# Mutating a nanobody against ModA

The target is ModA, the tungstate/molybdate/chromate-binding protein of Pseudomonas aeruginosa.

Target sequence: DEVQVAVAANFTAPIQAIAKEFEKDTGHRLVAAYGATGQFYTQIKNGAPFQVFLSADDSTPAKLEQEGEVVPGSRFTYAIGTLALWSPKAGYVDAEGEVLKSGSFRHLSIANPKTAPYGLAATQAMDKLGLAATLGPKLVEGQNISQAYQFVSSGNAELGFVALSQIYKDGKVATGSAWIVPTELHDPIRQDAVILNKGKDNAAAKALVDYLKGAKAAALIKSYGYEL

Starting nanobody, numbered sequentially rather than by an antibody scheme: QVQLVETGGGLVQPGGSLRLSCTASGFYLGFYYMYWVRQAPGKGLEWLSEIGHFNGETSYADSVKGRFTISRDNAKNTLYLQMNSLQPDDTAVYFCAKDKGYDSSDIDDLAYWGQGTQVTVSS

Co-folded model of the target and the binder:
């Protein structure tokens, strides 16, 4: 069978890897759409045909559950996300994030804090550091964390707040330089999944949720820098 | 800690104007959607206006469109509501509010509120 999945953009690479193993192990095909958590909330309320939602937060799935939009009991945390400050230039972002205070960069990328939980986390971190007023005028906003990443990778911003999963694999940051933002600087990024009402009778939706709870998925998720 | 303090209310004659201020502390006001809401005597809360983050788009309830203007000064961390052509039915306690930054514009999802400032329109 086939399952239509709304996937928070930070989870793009992990879900692509999971989808390949999921198809091999179950014969089910995962069809993903990527975007910001808040945009998916609106689409779901407007009748979009998603059957499983992999959110970047816990509160949006909880709200959908409260509003009767999900299969009761299906909500669970599939990953705990990590915020990073990143530049593709080696040595540009120090391990303590001091570049935010003393750097002469013109543009700092973030995801839309209204709709993207990683964007909200970035604003929380800047507020806690006391840097928000200084950094605010330098911000370049992506519609989701993928676009925020693209502004940095394309050079439209010198550095940006991204999901660690976009730059990290198997224990290291693949290119450039990064500061892993300390967890005390923002609310936890607890990423919850739900089966939506349109997926309640789809065996592939149930199979996917069960697969995400399994050891193969856990190993893949951890390899991208998430906690479980 | 997040705090919002409204000022600028008072007594005004019909047709008059007032400018309300909302000073924010504990967060940078420019990062978030900000709202003005009012509660008339014996009535429920009425959403009036919002302004998007980074000096984004503004929107207004039909009851105040054309008469009220929301704005903010990020350097002073202060939100404003300019109220013109005030009428007696504009009499209310006026609140500024901040949401959590999530995907809701529902008044019931506003997370932080000020104590309110009284506006009375009376001849």
């Amino acid at each position: 069978d086939e399952v239509q999945v709304a996937v928070a953009a930070n989870f793009t690479a992990p879900i692509q890897a999971i989808a390949k193993e999921f198809e091999k192990d179950t014969g089910h095909r995962l069809v993903a759409a990527y975007g910001a958590t808040g945009q998916f909330y609106t689409q779901i309320k407007n009748g979009a045909p998603f059957q499983v939602f992999l959110s970047a937060d816990d509160s949006t799935p909880a709200k959908l559950e409260q509003e009767g939009e999900v299969v009761p009991g299906s909500r669970f945390t599939y990953a705990i996300g990590t915020l990073a400050l990143w530049s593709p230039k080696a040595g540009y972002v120090d391990a303590e994030g001091e570049v935010l205070k003393s750097g002469s960069f013109r543009h700092l990328s973030i995801a839309n804090p209204k709709t993207a939980p990683y964007g909200l986390a970035a604003t929380q971190a800047m507020d806690k550091l006391g840097l928000a007023a200084t950094l605010g005028p330098k911000l370049v906003e992506g519609q989701n964390i993928s676009q925020a990443y693209q502004f940095v990778s394309s050079g439209n911003a010198e550095l940006g707040f991204v999901a660690l999963s976009q730059i990290y694999k198997d224990g290291k940051v693949a290119t450039g330089s990064a500061w892993i933002v300390p967890t005390e600087l923002h609310d936890p990024i607890r990423q919850d999944a739900v089966i939506l009402n349109k997926g309640k009778d789809n065996a592939a939706a149930k199979a996917l949720v069960d697969y995400l709870k399994g050891a193969k998925a856990a190993a893949l998720i951890k390899s991208y820098g998430y906690e479980l | 800690q997040v705090q919002l303090v409204e000022t600028g209310g008072g007594l005004v004659q019909p047709g008059g104007s007032l400018r309300l201020s909302c000073t924010a502390s504990g967060f940078y006001l420019g990062f978030y959607y900000m709202y003005w809401v009012r509660q008339a005597p014996g009535k429920g809360l009425e959403w009036l206006s919002e302004i998007g983050h980074f000096n984004g788009e503004t929107s207004y309830a039909d009851s105040v469109k054309g008469r009220f203007t929301i704005s903010r000064d990020n350097a002073k961390n202060t939100l404003y509501l300019q109220m013109n052509s005030l009428q007696p039915d504009d009499t209310a306690v006026y609140f500024c509010a901040k949401d959590k930054g999530y995907d809701s514009s529902d008044i019931d999802d506003l997370a932080y509120w000020g104590q309110g400032t009284q506006v009375t329109v009376s001849s």

Every structure and outcome below is a computed prediction, untested by experiment.

Trial 1. G101W puts a bulky ring in the nanobody's CDR3, where glycine only grazes the target's P113, K114 and L120. In the model, the mutation seems inconsequential for binding, so the starting sequence remains the working design. W101 rests against ModA's S59, T60 and K63 and makes a backbone hydrogen bond to K114. Meanwhile, the binder's F31 and Y32 lose contact with the target's D127, so gains and losses may cancel.

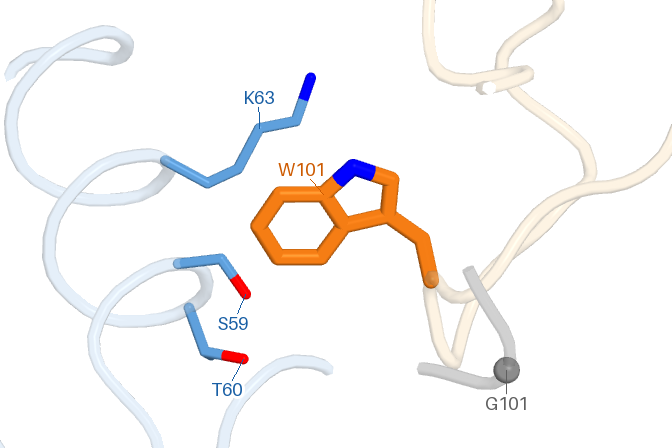
G101W near S59, T60 and K63, with the old binder overlaid on the new pose, the old side chain gray, the new one orange and target residues blue. The close-ups each come from a single predicted structure, whose polar contacts are dashed; a bond that most other predictions lack is treated as absent in the text.

Trial 2. Y33Q replaces a CDR1 tyrosine that lies against the target's K114. The predicted interaction is about as favorable as before, and the mutation is not kept. The model cannot place this variant reliably, so contacts offer no explanation.

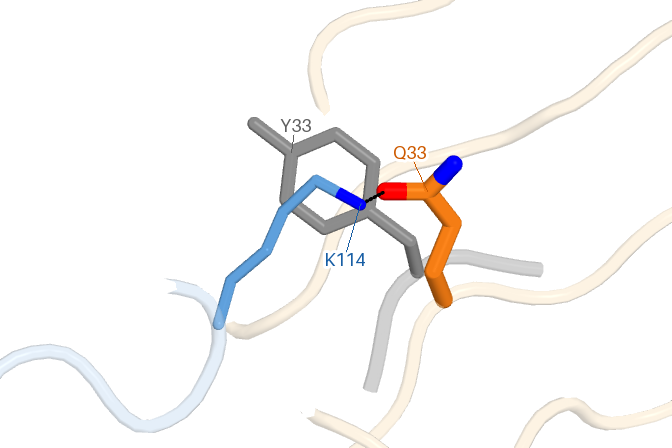
Y33Q beside the target's K114.

Trial 3. F31N puts a small polar amide in CDR1, where phenylalanine nestles among ModA's T123, M126, D127, A132 and L139. Predicted binding goes down, and F31 stays. No dependable bound structure emerges, but asparagine is plausibly too small and polar to cover the greasy surface around M126 and L139.

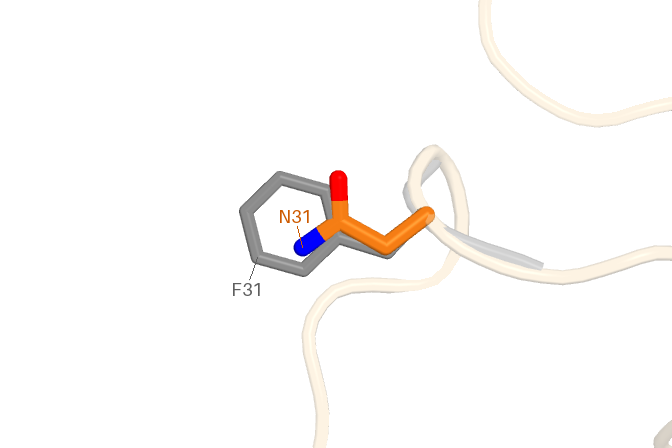
F31N, with the old binder overlaid on the new pose.

Trial 4. F31Y adds a hydroxyl to that same ring, while S104D replaces a CDR3 serine whose backbone hydrogen-bonds to the target's K114. Under this pair, modelled binding is worse, and neither is kept. The binder's placement is uncertain. Burying a hydroxyl among nonpolar side chains could be costly, though this trial alone cannot separate the mutations.

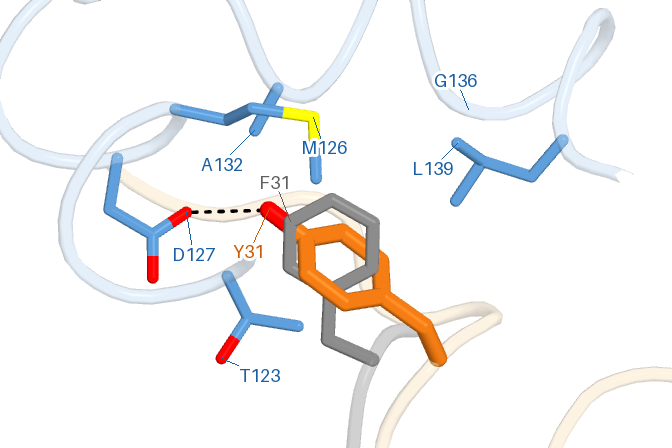
F31Y among the target's T123, M126, D127, A132, G136 and L139.

Trial 5. Next comes S104D alone, changing only the serine that bonds to ModA's K114. The predicted call is that it does little to binding, so serine stays. D104 forms a salt bridge with the target's K63, and the binder's Y102 trades contact with L120 for hydrogen bonds to S59 and T60. These polar contacts may only just repay the cost of shedding water. The result also points to F31Y as the likelier liability in trial 4.

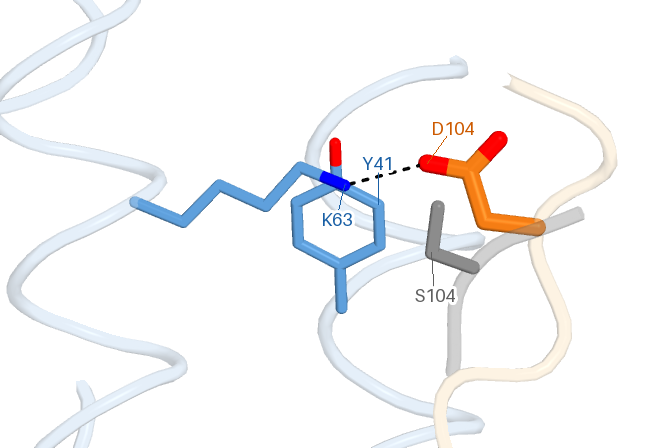
S104D with the target's Y41 and K63.

Trial 6. F27R in CDR1 and D103S in CDR3 change residues that merely brush the target's D127 and K114, respectively. Placed in the working design, the pair seems to leave predicted binding about the same, and is set aside. R27 forms a salt bridge with D127 and S103 meets ModA's Y41, but the binder's Y28 loses its backbone hydrogen bond to D127. The nanobody may simply be exchanging one hold on that aspartate for another.

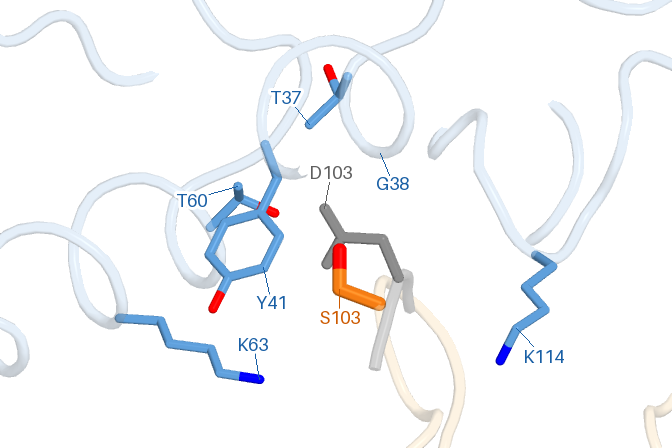
D103S near the target's T37, G38, Y41, T60, K63 and K114.

Trial 7. D103L swaps that same CDR3 aspartate, at the fringe of ModA's K114, for a hydrophobic residue. With this mutation the computed interaction is reinforced, and L103 joins the working design. Its backbone now hydrogen-bonds to K114. Since that bond needs no particular side chain, leucine probably helps by settling the loop, or by suiting the surroundings better than a charge does.

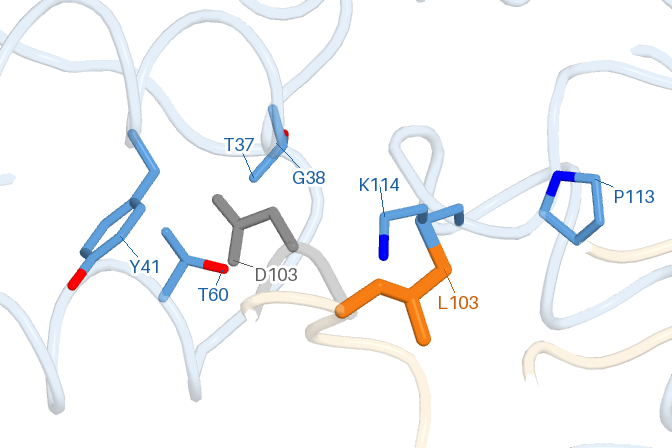
D103L amid the target's T37, G38, Y41, T60, P113 and K114.

Trial 8. H53L replaces a CDR2 histidine that hydrogen-bonds to the target's N112 and E141 and leans on P113 and E141. Expected binding drops, so H53 stays. The variant has no trustworthy pose, but leucine's side chain cannot make those hydrogen bonds, which is the likely cost.

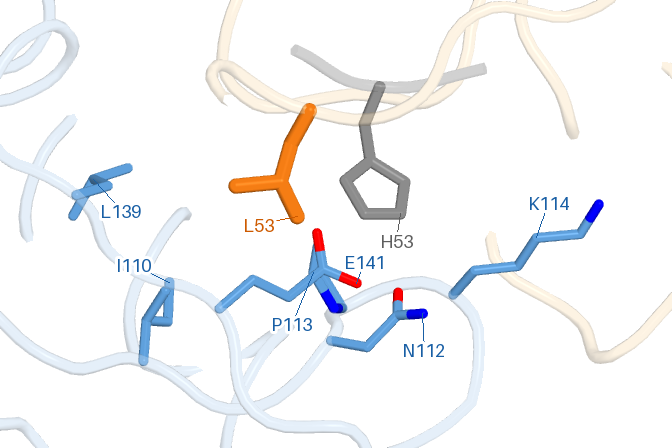
H53L with the target's I110, N112, P113, K114, L139 and E141.

Trial 9. Y33D puts an acid where tyrosine lies against ModA's K114, and L103G strips the side chain from the leucine whose backbone bonds to that lysine. Under the two mutations, predicted binding is worse, and the working design is unchanged. Yet D33 makes a salt bridge with K114, G103 keeps a backbone bond to it, and the binder's S104 and S105 gain hydrogen bonds to K63 and K114, respectively. These contacts do not explain the decline. Glycine may loosen the loop, but neither mutation is isolated here.

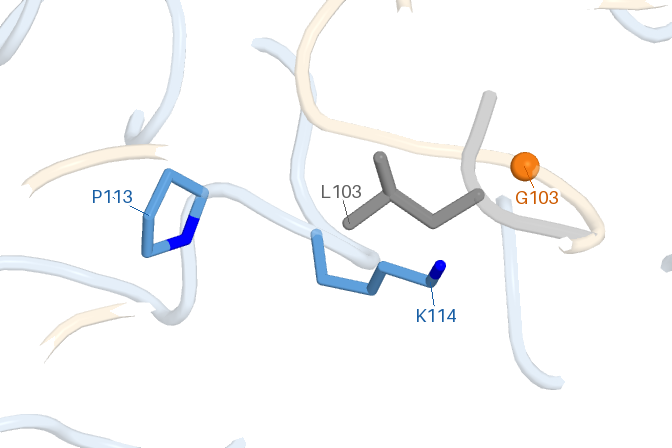
L103G beside the target's P113 and K114.

Trial 10. F54Y adds a hydroxyl to a CDR2 ring that sits against the target's P113, L139 and E141. The prediction is essentially no effect on binding, and F54 stays. Of those partners Y54 retains only L139, and the binder's H53 loses its hydrogen bond to N112. New contacts from the binder's Y102 and S104 to K114 may compensate.

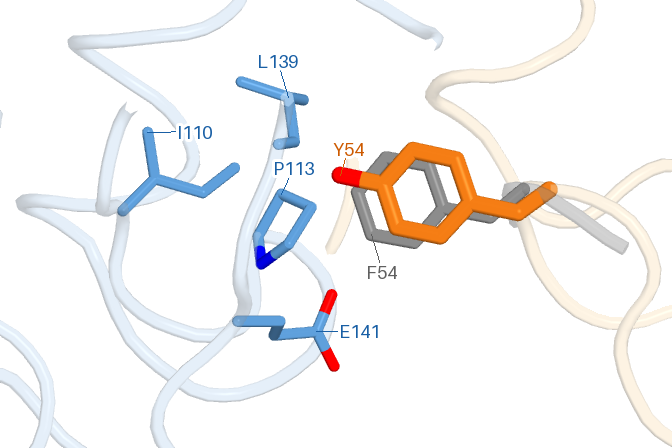
F54Y near the target's I110, P113, L139 and E141.

Trial 11. Y102F removes the hydroxyl from a CDR3 tyrosine that, in the working design, only skims ModA's T60. The mutation appears favorable to modelled binding and is carried forward. F102 settles against the target's T37, D57, K114, T115, A116 and P117. With no hydroxyl needing room and a polar partner, the ring can presumably tuck in more closely.

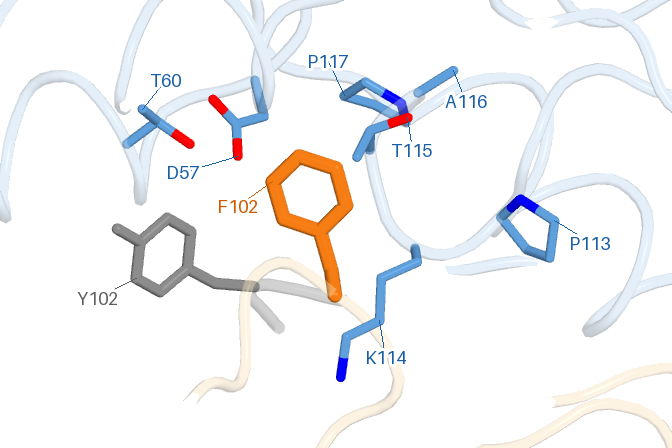
Y102F among the target's D57, T60, P113, K114, T115, A116 and P117.

Trial 12. S104Q lengthens the CDR3 residue whose backbone bonds to the target's K114. The predicted strength of the interaction is largely undisturbed, and serine stays. Q104 hardly reaches K114, and the binder's F31 slips away from ModA's L139. As aspartate is also neutral here, this side chain probably matters little.

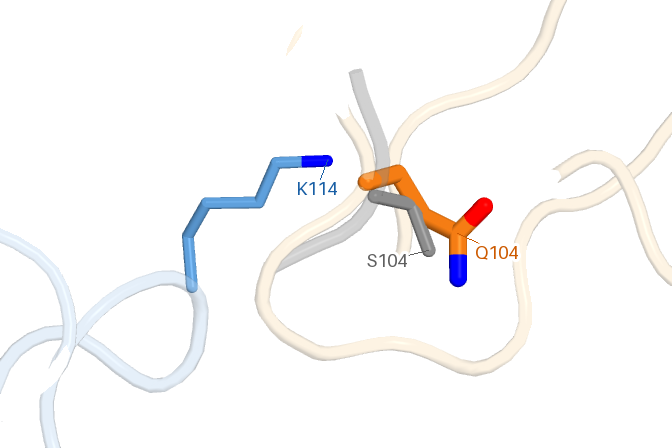
S104Q beside the target's K114.

Trial 13. F31W enlarges the CDR1 ring that covers ModA's T123, M126, D127, A132 and L139. Computed binding goes down slightly, so the working design keeps F31. W31 covers much the same patch and hydrogen-bonds to D127, but the binder's Y28 loses its backbone bond to D127 and its F54 loses contact with P113. The larger ring may nudge its neighbors out of place.

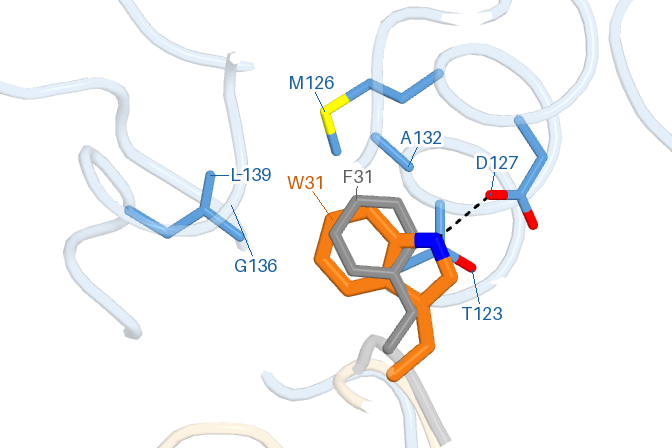
F31W against the target's T123, M126, D127, A132, G136 and L139.

Trial 14. F31W, at the target's M126 and L139 patch, now comes with F102Y, which restores the hydroxyl on the ring lying against T37, D57 and K114 through P117. Under this combination, predicted binding is far worse, and it is discarded. There is no reliable structure to inspect. Since F31W alone costs little, the hydroxyl at 102 is probably responsible for most of the drop in this setting, consistent with trial 11.

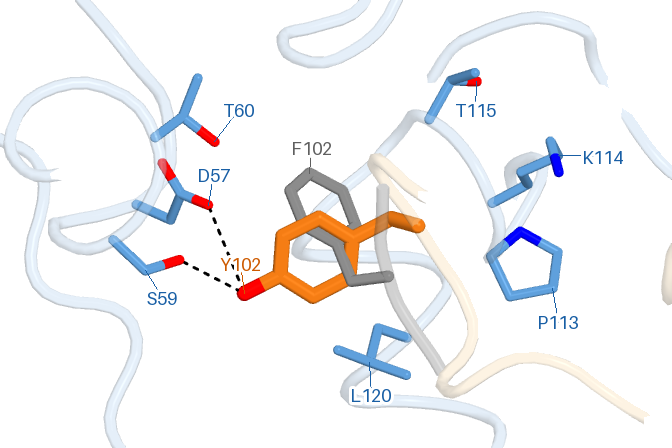
F102Y with the target's D57, S59, T60, P113, K114, T115 and L120.

Trial 15. F31W is paired with Y33D, changing both the ring on ModA's M126 and L139 patch and the tyrosine against K114. The predicted call is enhanced binding, and both enter the working design. W31 keeps the phenylalanine's partners, reaches the target's G136 and hydrogen-bonds to D127. D33 forms a salt bridge with K114, which the binder's H53 now also touches, although Y28 loses its bond to D127 and F102 leaves T37. Comparison with trial 13 suggests that Y33D tips the balance when W31 is present, plausibly through charge pairing. Whether it would help alone is unknown.

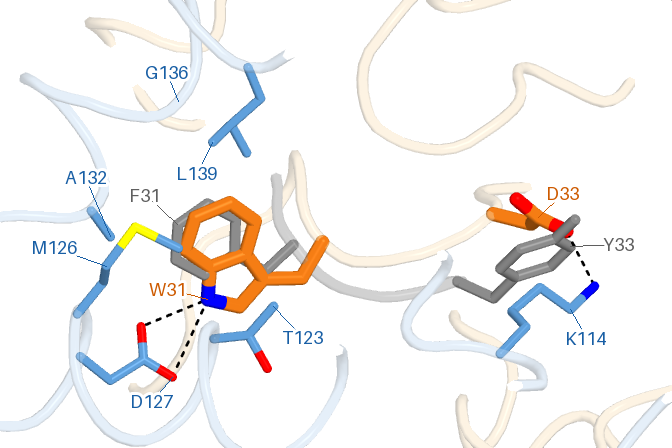
F31W and Y33D with the target's K114, T123, M126, D127, A132, G136 and L139.

The best design overall carries F31W, Y33D, Y102F and D103L. It is predicted to be a far better binder than the starting nanobody, with moderate confidence in the modelled interface.

Final sequence: QVQLVETGGGLVQPGGSLRLSCTASGFYLGWYDMYWVRQAPGKGLEWLSEIGHFNGETSYADSVKGRFTISRDNAKNTLYLQMNSLQPDDTAVYFCAKDKGFLSSDIDDLAYWGQGTQVTVSS

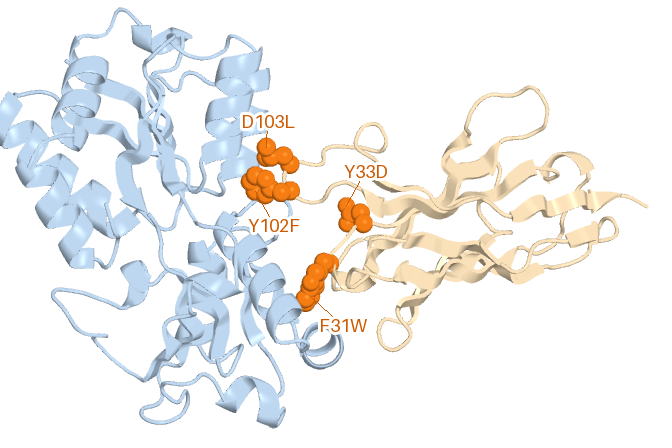
The whole final complex, with ModA pale blue, the nanobody pale orange and the side chains that differ from the start as orange spheres.

The predictions favor a binder that surrounds ModA's K114 and covers the nearby nonpolar surfaces. The nanobody's D33 and D99 pair with that lysine's charge, while the backbones of L103 and S104 hydrogen-bond to it. In CDR3, the preferred residues are phenylalanine at 102, along the target's K114 to P117, and leucine at 103, which ends up against G38, Y41 and T60. Binder position 31 calls for a hydrophobic aromatic over M126 and L139, with tryptophan coming out ahead only alongside D33. In CDR2, the models favor keeping histidine at 53 for the target's N112 and E141, while position 54 accepts either phenylalanine or tyrosine.

On the binder, the predictions argue against asparagine and probably tyrosine at 31, leucine at 53, a ring hydroxyl at 102 and possibly glycine at 103. They also discourage chasing contacts for their own sake: variants with a bulky ring at 101, or a new salt bridge from 27 or 104, show no clear gain in computed binding.